# Editing an antibody Fv against a BrnT family toxin

The target was a bacterial BrnT family toxin: MAIGFEWDERKRASNERKHGVDLLRAARIFEGEVLEAPDRRRDYGEPRFIAIGLVGDDCFVLVWTPRNGRRRLISAWKGGRDERQIHQDRVSGRNPRDG

The starting binder was an antibody Fv with a heavy chain (HC) and a light chain (LC): VH: QVQLQQSDAELVKPGASVKISCKASGYDFTKRILHWAKQKPEQGLEWIGYIYSKYDITKYNEKFKGKATLTADKSSSTAYMQLNSLTSEDSAVYFCKREGGNHWGQGTTLTVSS VL: DIQMTQSPASLSVSVGETVTITCRASENINKRLAWYQQKQGKSPQLLVYAASNLADGVPSRFSGSGSGTQYSLKINSLQSEDFGSYYCQHNYKLPLTFGGGTRLEIK

In silico complex, binder last:
């Protein structure tokens, strides 16, 4: 049973303006392997999750919350070198260590 | 000027626990992976694990699971390594090291002695 | 785990000599190898990254080479400040592992 997505179009537009990332493009990380962890950066009044994964050559960090059996997309941005590294370490353990 | 300042040397008894700190300055502590390593005088260097404090993600060398616990305090830009159930085999110098570049802490000597 | 076999374990040499330290990985690490120098009582310091790139401020008498499973650090015309310990480390996959070290001593 596939889990679908939902989003707010105004939030999608705001995220692209703020971070240069389309939420729906970032959501494609779920087509591959993702590193997922609870988002404990603050108390949101709802469970939130951080997912890190790849779409083509891009690494994305995506914040979502469970809603009505779907993933509600909240925000996304491009991951840097260290996000790529921790994602790779989840799957293969490879470490592109150049700083 | 990136700096990693570690806590002072510790002398502890077997069976105790110790918490070694690594305070970062000169960069955004939350945006770089921080590694920990162990060095015994005659046995060289071992990688313990790392923490990425932005998302509170840790990875451990299997050899150190259950021995070491890595945490961080983002508000003080300080990483911690707790070592449990200490034995003489834990006597070593412990280093923190930032991912990328040449940024090491000065080392913390731990002596476990009866 | 990738094992790093470093040789020799120690050398006793004079200033002005040229030395080569080798590091063999138990599997292909695709040039993801660093060399560190460590003075007694100090933290390790990066000399070479990605097998062959000198770190900033490292004298040109140091050079790294190799690919696959075989890697070398060469030190031409040793200076008095070059005595100490040397370690290779791979960063190809977790766990990261170091060679056993090479202690370079004055003769």

Residues are numbered sequentially along each chain, and those without an HC or LC label belong to the target. All structures and outcomes here were predicted by a model, and none was checked by experiment.

## The site

The site centred on a target helix carrying Asp82, Glu83, Gln85, Ile86 and Asp89, beside hydrophobic strand residues including Leu35, Ile50 and Val61. In CDR-H1, HC Arg32 and HC Ile33 met Asp82. In CDR-H2, HC Tyr50 and HC Tyr52 lay against the helix, while HC Tyr55 and HC Ile57 reached the strands. CDR-L3 touched Asp89 and the target's C-terminal tail.

Each mutant was compared with the parent sequence, meaning the best design up to that point.

## HC arginine 32 to aspartate, HC glycine 100 to glutamate and LC leucine 33 to glutamine

This mutant was predicted to bind far more weakly and was dropped. HC Arg32 had formed a salt bridge with Asp82, despite lying near the positive Arg81. HC Gly100 in CDR-H3 and LC Leu33 in CDR-L1 had made no consistent contact. The mutant could not be placed reliably, so repulsion between HC Asp32 and Asp82 is only a plausible explanation.

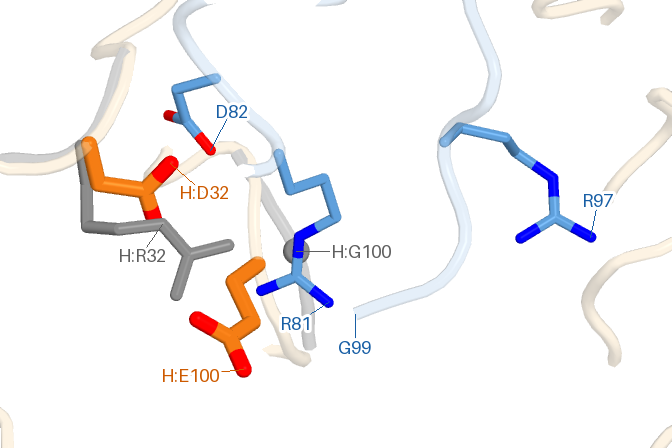
HC arginine 32 to aspartate and HC glycine 100 to glutamate are overlaid on the parent pose, with old side chains gray, new ones orange, and target Arg81, Asp82, Arg97 and Gly99 blue. In every panel, a dashed line is a polar contact in that particular model; a bond that most other predictions lack is treated as absent in the text.

## HC tyrosine 50 to tryptophan

Computed binding went down, and the tyrosine stayed. HC Tyr50 had rested against Ile86 and Asp89 and hydrogen-bonded to the latter. Tryptophan instead touched Leu35 and Arg90 in a shifted pose. Despite new contacts elsewhere, Asp82 lost its salt bridge to HC Arg32 and its bond to the HC Ile33 backbone. The larger ring probably could not fit without displacing the binder.

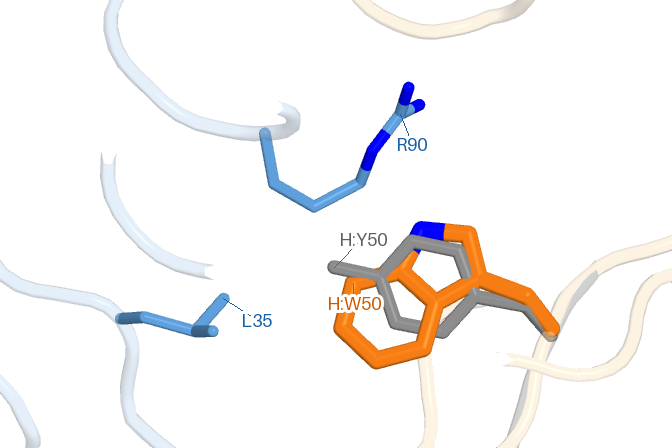
HC tyrosine 50 to tryptophan is shown near Leu35 and Arg90, with the old binder overlaid on the new pose.

## HC lysine 59 to arginine and LC alanine 34 to isoleucine

Predicted binding was about the same, so neither edit was kept. In CDR-H2, HC Arg59 lay against Asp89 as lysine had and added a hydrogen bond to its backbone. LC position 34, in CDR-L1, had no lasting contact either way. Either long, positive side chain seemed acceptable beside Asp89.

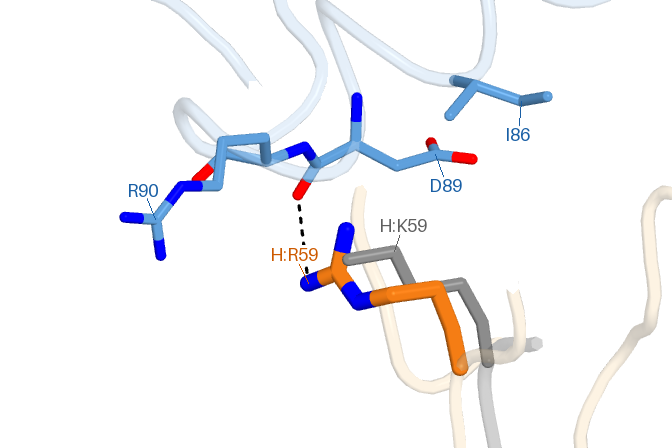
HC lysine 59 to arginine is shown with Ile86, Asp89 and Arg90.

## HC tyrosine 52 to arginine and HC glutamate 99 to histidine

By the model, this mutant was less likely to bind, and it was set aside. HC Tyr52 had covered Asp82, Glu83 and Ile86 and hydrogen-bonded to Glu83, while HC Glu99 in CDR-H3 had only grazed Asp82 and Arg97. No dependable pose emerged. Arginine might seem suited to an acidic helix, but losing the flat ring may have outweighed any attraction.

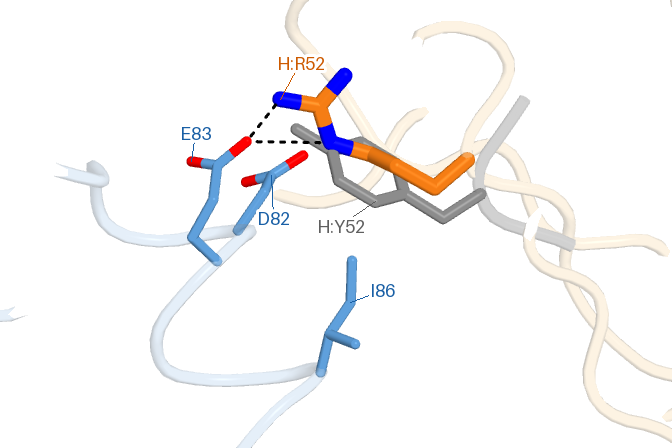
HC tyrosine 52 to arginine is shown with Asp82, Glu83 and Ile86.

## HC tyrosine 50 to histidine, HC lysine 59 to valine and LC leucine 33 to glutamine

These edits were predicted to destabilize the complex and were discarded. HC His50 kept the Ile86 contact and the hydrogen bond to Asp89 but no longer packed against that aspartate. HC Val59 lost lysine's contact with Asp89, and LC Gln33 stayed off the target. Shorter side chains may have left Asp89 poorly covered, although the edits were not separated.

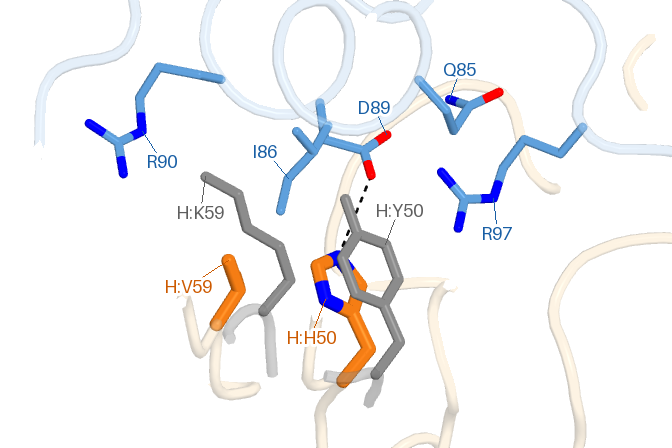
HC tyrosine 50 to histidine and HC lysine 59 to valine are shown near Gln85, Ile86, Asp89 and Arg90.

## HC tyrosine 52 to phenylalanine

The mutant was predicted to bind more tightly and became the parent sequence. The ring still covered Asp82, Glu83 and Ile86, but Glu83 lost its hydrogen bond to the hydroxyl and its salt bridge to HC Lys54. Meanwhile, HC Arg32 settled against Asp82, HC Tyr55 reached Ile86, and HC Lys59 bonded to the Asp89 backbone. The ring was apparently the useful part, and removing the hydroxyl may have let its neighbours fit more closely.

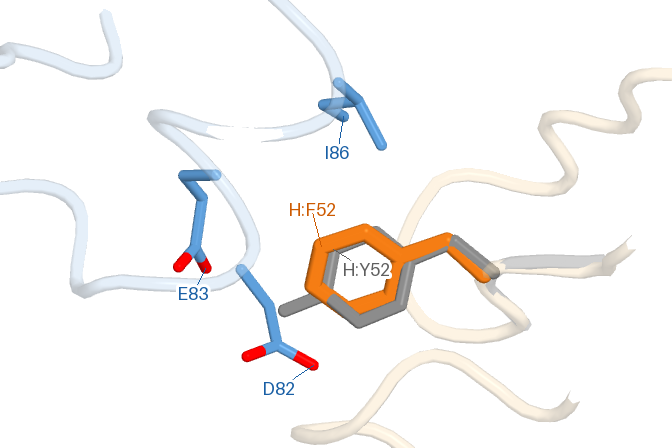
HC tyrosine 52 to phenylalanine is shown with Asp82, Glu83 and Ile86.

## HC arginine 32 to tyrosine

This edit lowered computed binding and was not kept. Arginine had both lain against Asp82 and paired with its charge, whereas tyrosine hardly reached it. As a lone edit, it suggested that the salt bridge was worth more than any relief from repulsion by Arg81.

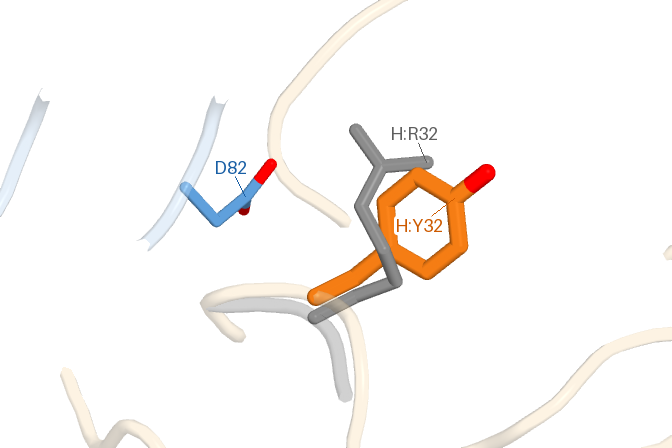
HC arginine 32 to tyrosine is shown beside Asp82.

## HC glycine 101 to proline

Computed binding barely moved, and the parent sequence stood. Neither residue at this CDR-H3 position made steady contact with the target. Proline restricts the backbone far more than glycine does, and the loop seemed to tolerate that without benefit.

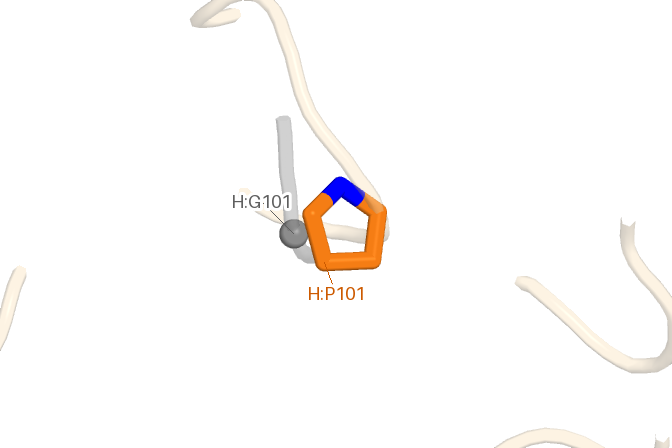
HC glycine 101 to proline is shown with no target residue close enough to draw.

## HC arginine 32 to asparagine and LC lysine 93 to glutamate

The mutant was predicted to bind much worse and was dropped. HC Asn32 still touched Asp82, but a neutral hydrogen bond replaced the salt bridge. In CDR-L3, LC Lys93 had brushed the target's tail, and glutamate only grazed Ser92. HC Lys54 regained its salt bridge to Glu83, but Arg97 lost its contacts with HC Glu99 and LC Leu96. Both edits made the binder more negative, which probably suited the acidic helix poorly.

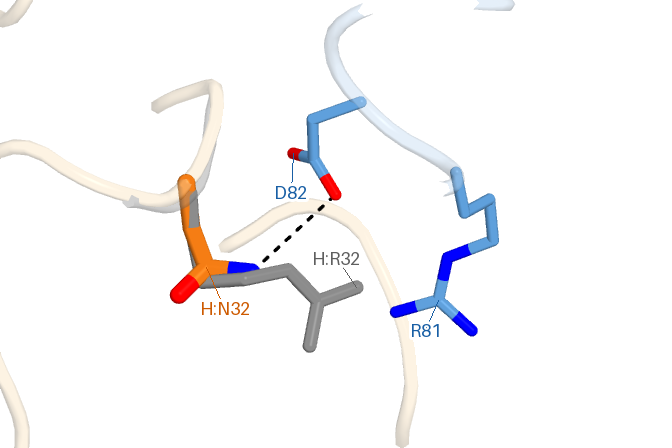
HC arginine 32 to asparagine is shown with Arg81 and Asp82.

## HC glutamate 99 to asparagine, HC glycine 101 to proline and LC tyrosine 92 to leucine

Together these edits were predicted to stabilize the complex, and all were carried forward. HC Glu99 had formed a salt bridge with Arg97 while lying against the like-charged Asp82. Asparagine instead hydrogen-bonded to Asp82 and Gln85. HC Pro101 again stayed clear of the target.

LC Tyr92 had touched Pro96 and shared a backbone hydrogen bond with Arg97, whereas leucine only skimmed Gln88. Other light-chain contacts with the end of the tail also disappeared. Replacing an acid with an amide beside Asp82 is a reasonable explanation for the gain, but no mutant isolated it.

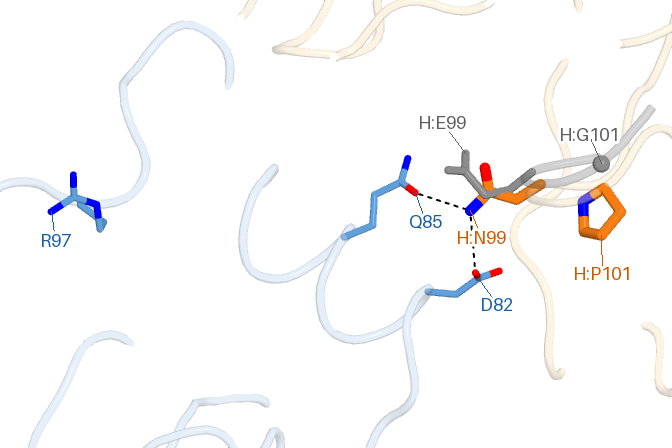
HC glutamate 99 to asparagine and HC glycine 101 to proline are shown with Asp82, Gln85 and Arg97.

## HC tyrosine 55 to histidine

Weaker binding was predicted, so tyrosine was retained. It had spanned Ile50, Ile52, Val61, Glu83 and Ile86, with a hydrogen bond to Glu83. Histidine kept that bond and most of the packing but lost Ile50. A smaller, more polar ring probably matched this hydrophobic patch less well.

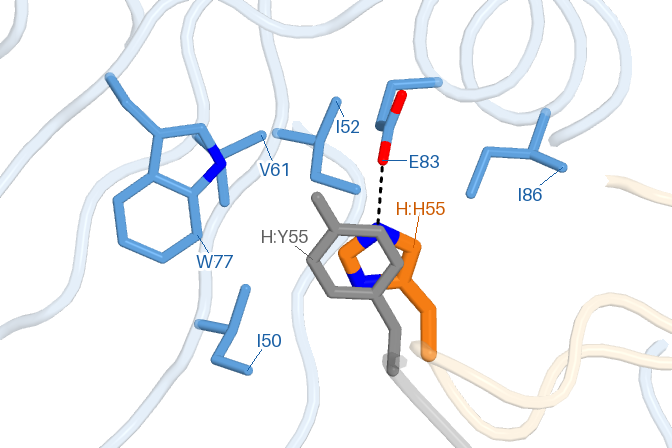
HC tyrosine 55 to histidine is shown among Ile50, Ile52, Val61, Trp77, Glu83 and Ile86.

## HC tyrosine 55 to phenylalanine, HC isoleucine 57 to threonine and LC leucine 94 to phenylalanine

Computed binding fell, leaving the parent sequence in place. HC Phe55 preserved the packing but could not hydrogen-bond to Glu83, and HC Thr57 lost isoleucine's contact with Leu35. LC Phe94 stayed on Asp89 and traded Ser92 for Asn95. The pose moved, and Asp89 lost HC Tyr50 while gaining a salt bridge to HC Lys59. The hydroxyl may have mattered more at HC position 55 than at HC position 52, though the other edits could equally explain the loss.

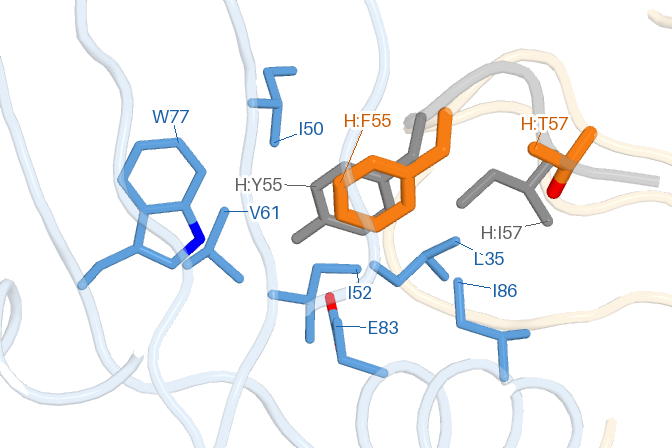
HC tyrosine 55 to phenylalanine and HC isoleucine 57 to threonine are shown near Leu35, Ile50, Val61 and Glu83.

## HC arginine 32 to asparagine, HC isoleucine 33 to threonine and HC lysine 54 to tyrosine

The model found this mutant far less likely to bind, and it was discarded. HC Asn32 scarcely touched Asp82, so the salt bridge was gone. HC Thr33 kept the backbone bond to Asp82 and added a side-chain one, but gave up isoleucine's packing against Asp82, Gln85 and Ile86. In a shifted pose, HC Tyr54 in CDR-H2 touched and hydrogen-bonded to Arg41, which lysine had only brushed. The new hydrogen bonds apparently could not replace the lost charge pairing and packing.

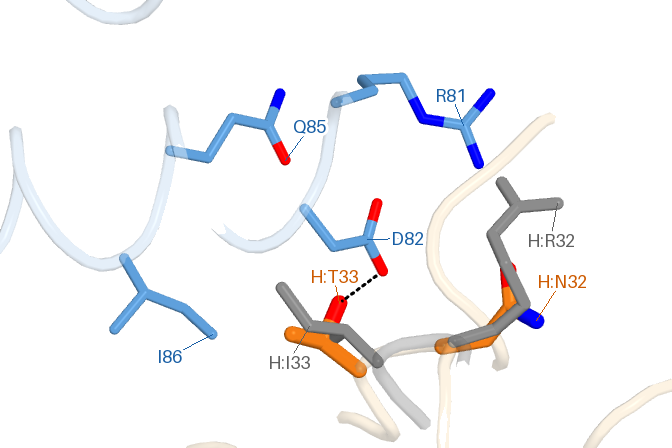
HC isoleucine 33 to threonine and HC arginine 32 to asparagine are shown with Arg81, Asp82, Gln85 and Ile86.

## HC lysine 31 to arginine

The edit left predicted binding essentially unchanged and was not adopted. Both side chains at this CDR-H1 position made only glancing contact with Asp82, consistent with a peripheral role. HC Lys59 lost its bond to the Asp89 backbone at no evident cost.

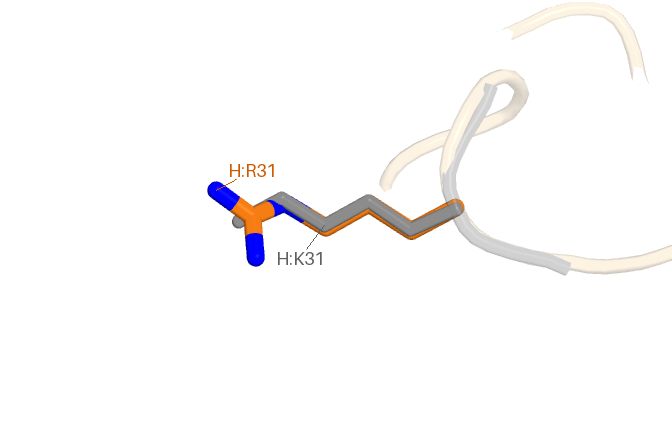
HC lysine 31 to arginine is shown with no target residue near enough to draw.

## HC phenylalanine 52 to asparagine

This mutant was predicted to bind worse, and phenylalanine stayed. The ring had covered Asp82, Glu83 and Ile86, but asparagine reached only Ile86. That residue also lost contact with HC Tyr50 while gaining HC Ile57. The result supported the idea that this stretch of helix favored a broad, nonpolar ring.

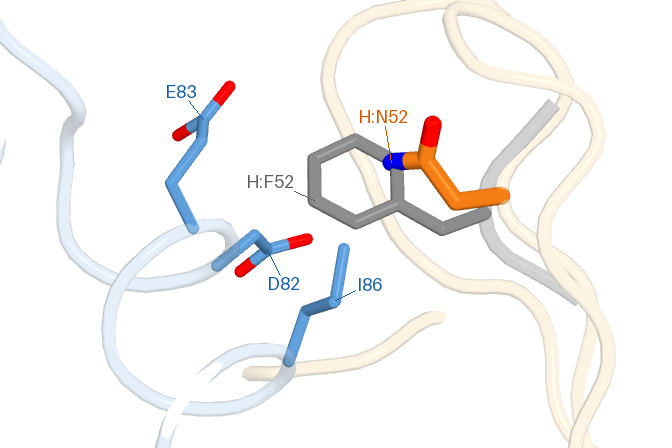
HC phenylalanine 52 to asparagine is shown with Asp82, Glu83 and Ile86.

## HC isoleucine 33 to leucine and HC aspartate 56 to phenylalanine

Computed binding went up, and both edits entered the parent sequence. HC Leu33 kept isoleucine's backbone bond to Asp82 and its packing against Asp82, Gln85 and Ile86. In CDR-H2, HC Asp56 had hardly reached Arg40, whereas phenylalanine lay against it. Aromatic rings can pack favorably on arginine, and this edit also removed a negative charge. However, the pose shifted and the edits came together, so neither could take sole credit.

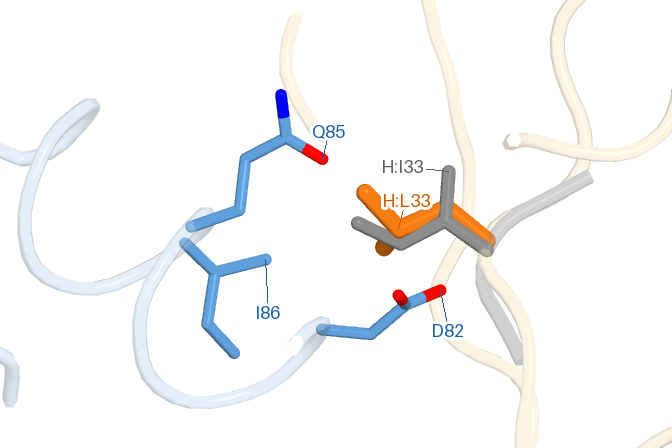
HC isoleucine 33 to leucine is shown with Asp82, Gln85 and Ile86.

## HC arginine 32 to asparagine, HC tyrosine 55 to asparagine and HC threonine 58 to serine

These edits were predicted to destabilize the complex greatly and were dropped. HC Arg32 had supplied the salt bridge to Asp82. HC Tyr55 had nestled among Ile50, Val61, Trp77 and Glu83, hydrogen-bonding to Trp77 and Glu83, while HC Thr58 in CDR-H2 had no persistent contact. The mutant's pose was uncertain, but losing both the charge pair and the ring probably removed much of its predicted hold.

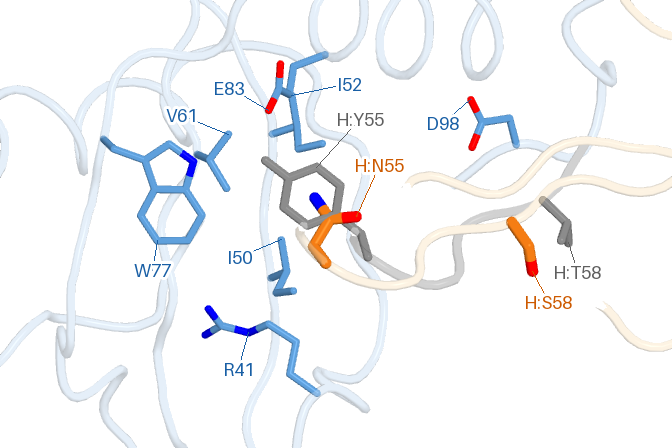
HC tyrosine 55 to asparagine and HC threonine 58 to serine are shown near Arg41, Ile50, Val61, Trp77 and Glu83.

## The final design

The best design combined HC isoleucine 33 to leucine, HC tyrosine 52 to phenylalanine, HC aspartate 56 to phenylalanine, HC glutamate 99 to asparagine, HC glycine 101 to proline and LC tyrosine 92 to leucine. It was predicted to bind far better than the starting Fv, with a confidently modelled interface.

Its sequence was: VH: QVQLQQSDAELVKPGASVKISCKASGYDFTKRLLHWAKQKPEQGLEWIGYIFSKYFITKYNEKFKGKATLTADKSSSTAYMQLNSLTSEDSAVYFCKRNGPNHWGQGTTLTVSS VL: DIQMTQSPASLSVSVGETVTITCRASENINKRLAWYQQKQGKSPQLLVYAASNLADGVPSRFSGSGSGTQYSLKINSLQSEDFGSYYCQHNLKLPLTFGGGTRLEIK

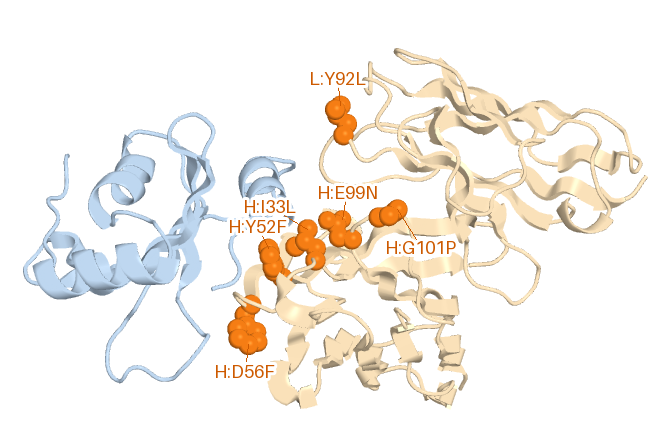
The whole final complex is shown with the target pale blue, the binder pale orange, and side chains that differ from the start as orange spheres.

## What this target wants from a binder

The predictions favored a heavy-chain grip on the acidic helix. Around Asp82, that meant arginine at HC 32, an aliphatic side chain such as leucine at HC 33, and phenylalanine at HC 52. Near Asp89, they favored tyrosine at HC 50 and lysine or arginine at HC 59, with LC Leu94 alongside. Tyrosine at HC 55 joined the hydrophobic strands to Glu83, supported by HC Ile57 against Ala37 and Ile86. An amide at HC 99 and an aromatic ring at HC 56 were also favored, though only in combination with other edits.

The predictions argued against removing the positive charge at HC 32, putting small polar residues at HC 52 or HC 55, and enlarging HC 50 to tryptophan. Contacts with the end of the target's tail appeared expendable, and added hydrogen bonds did not make up for a lost salt bridge at Asp82.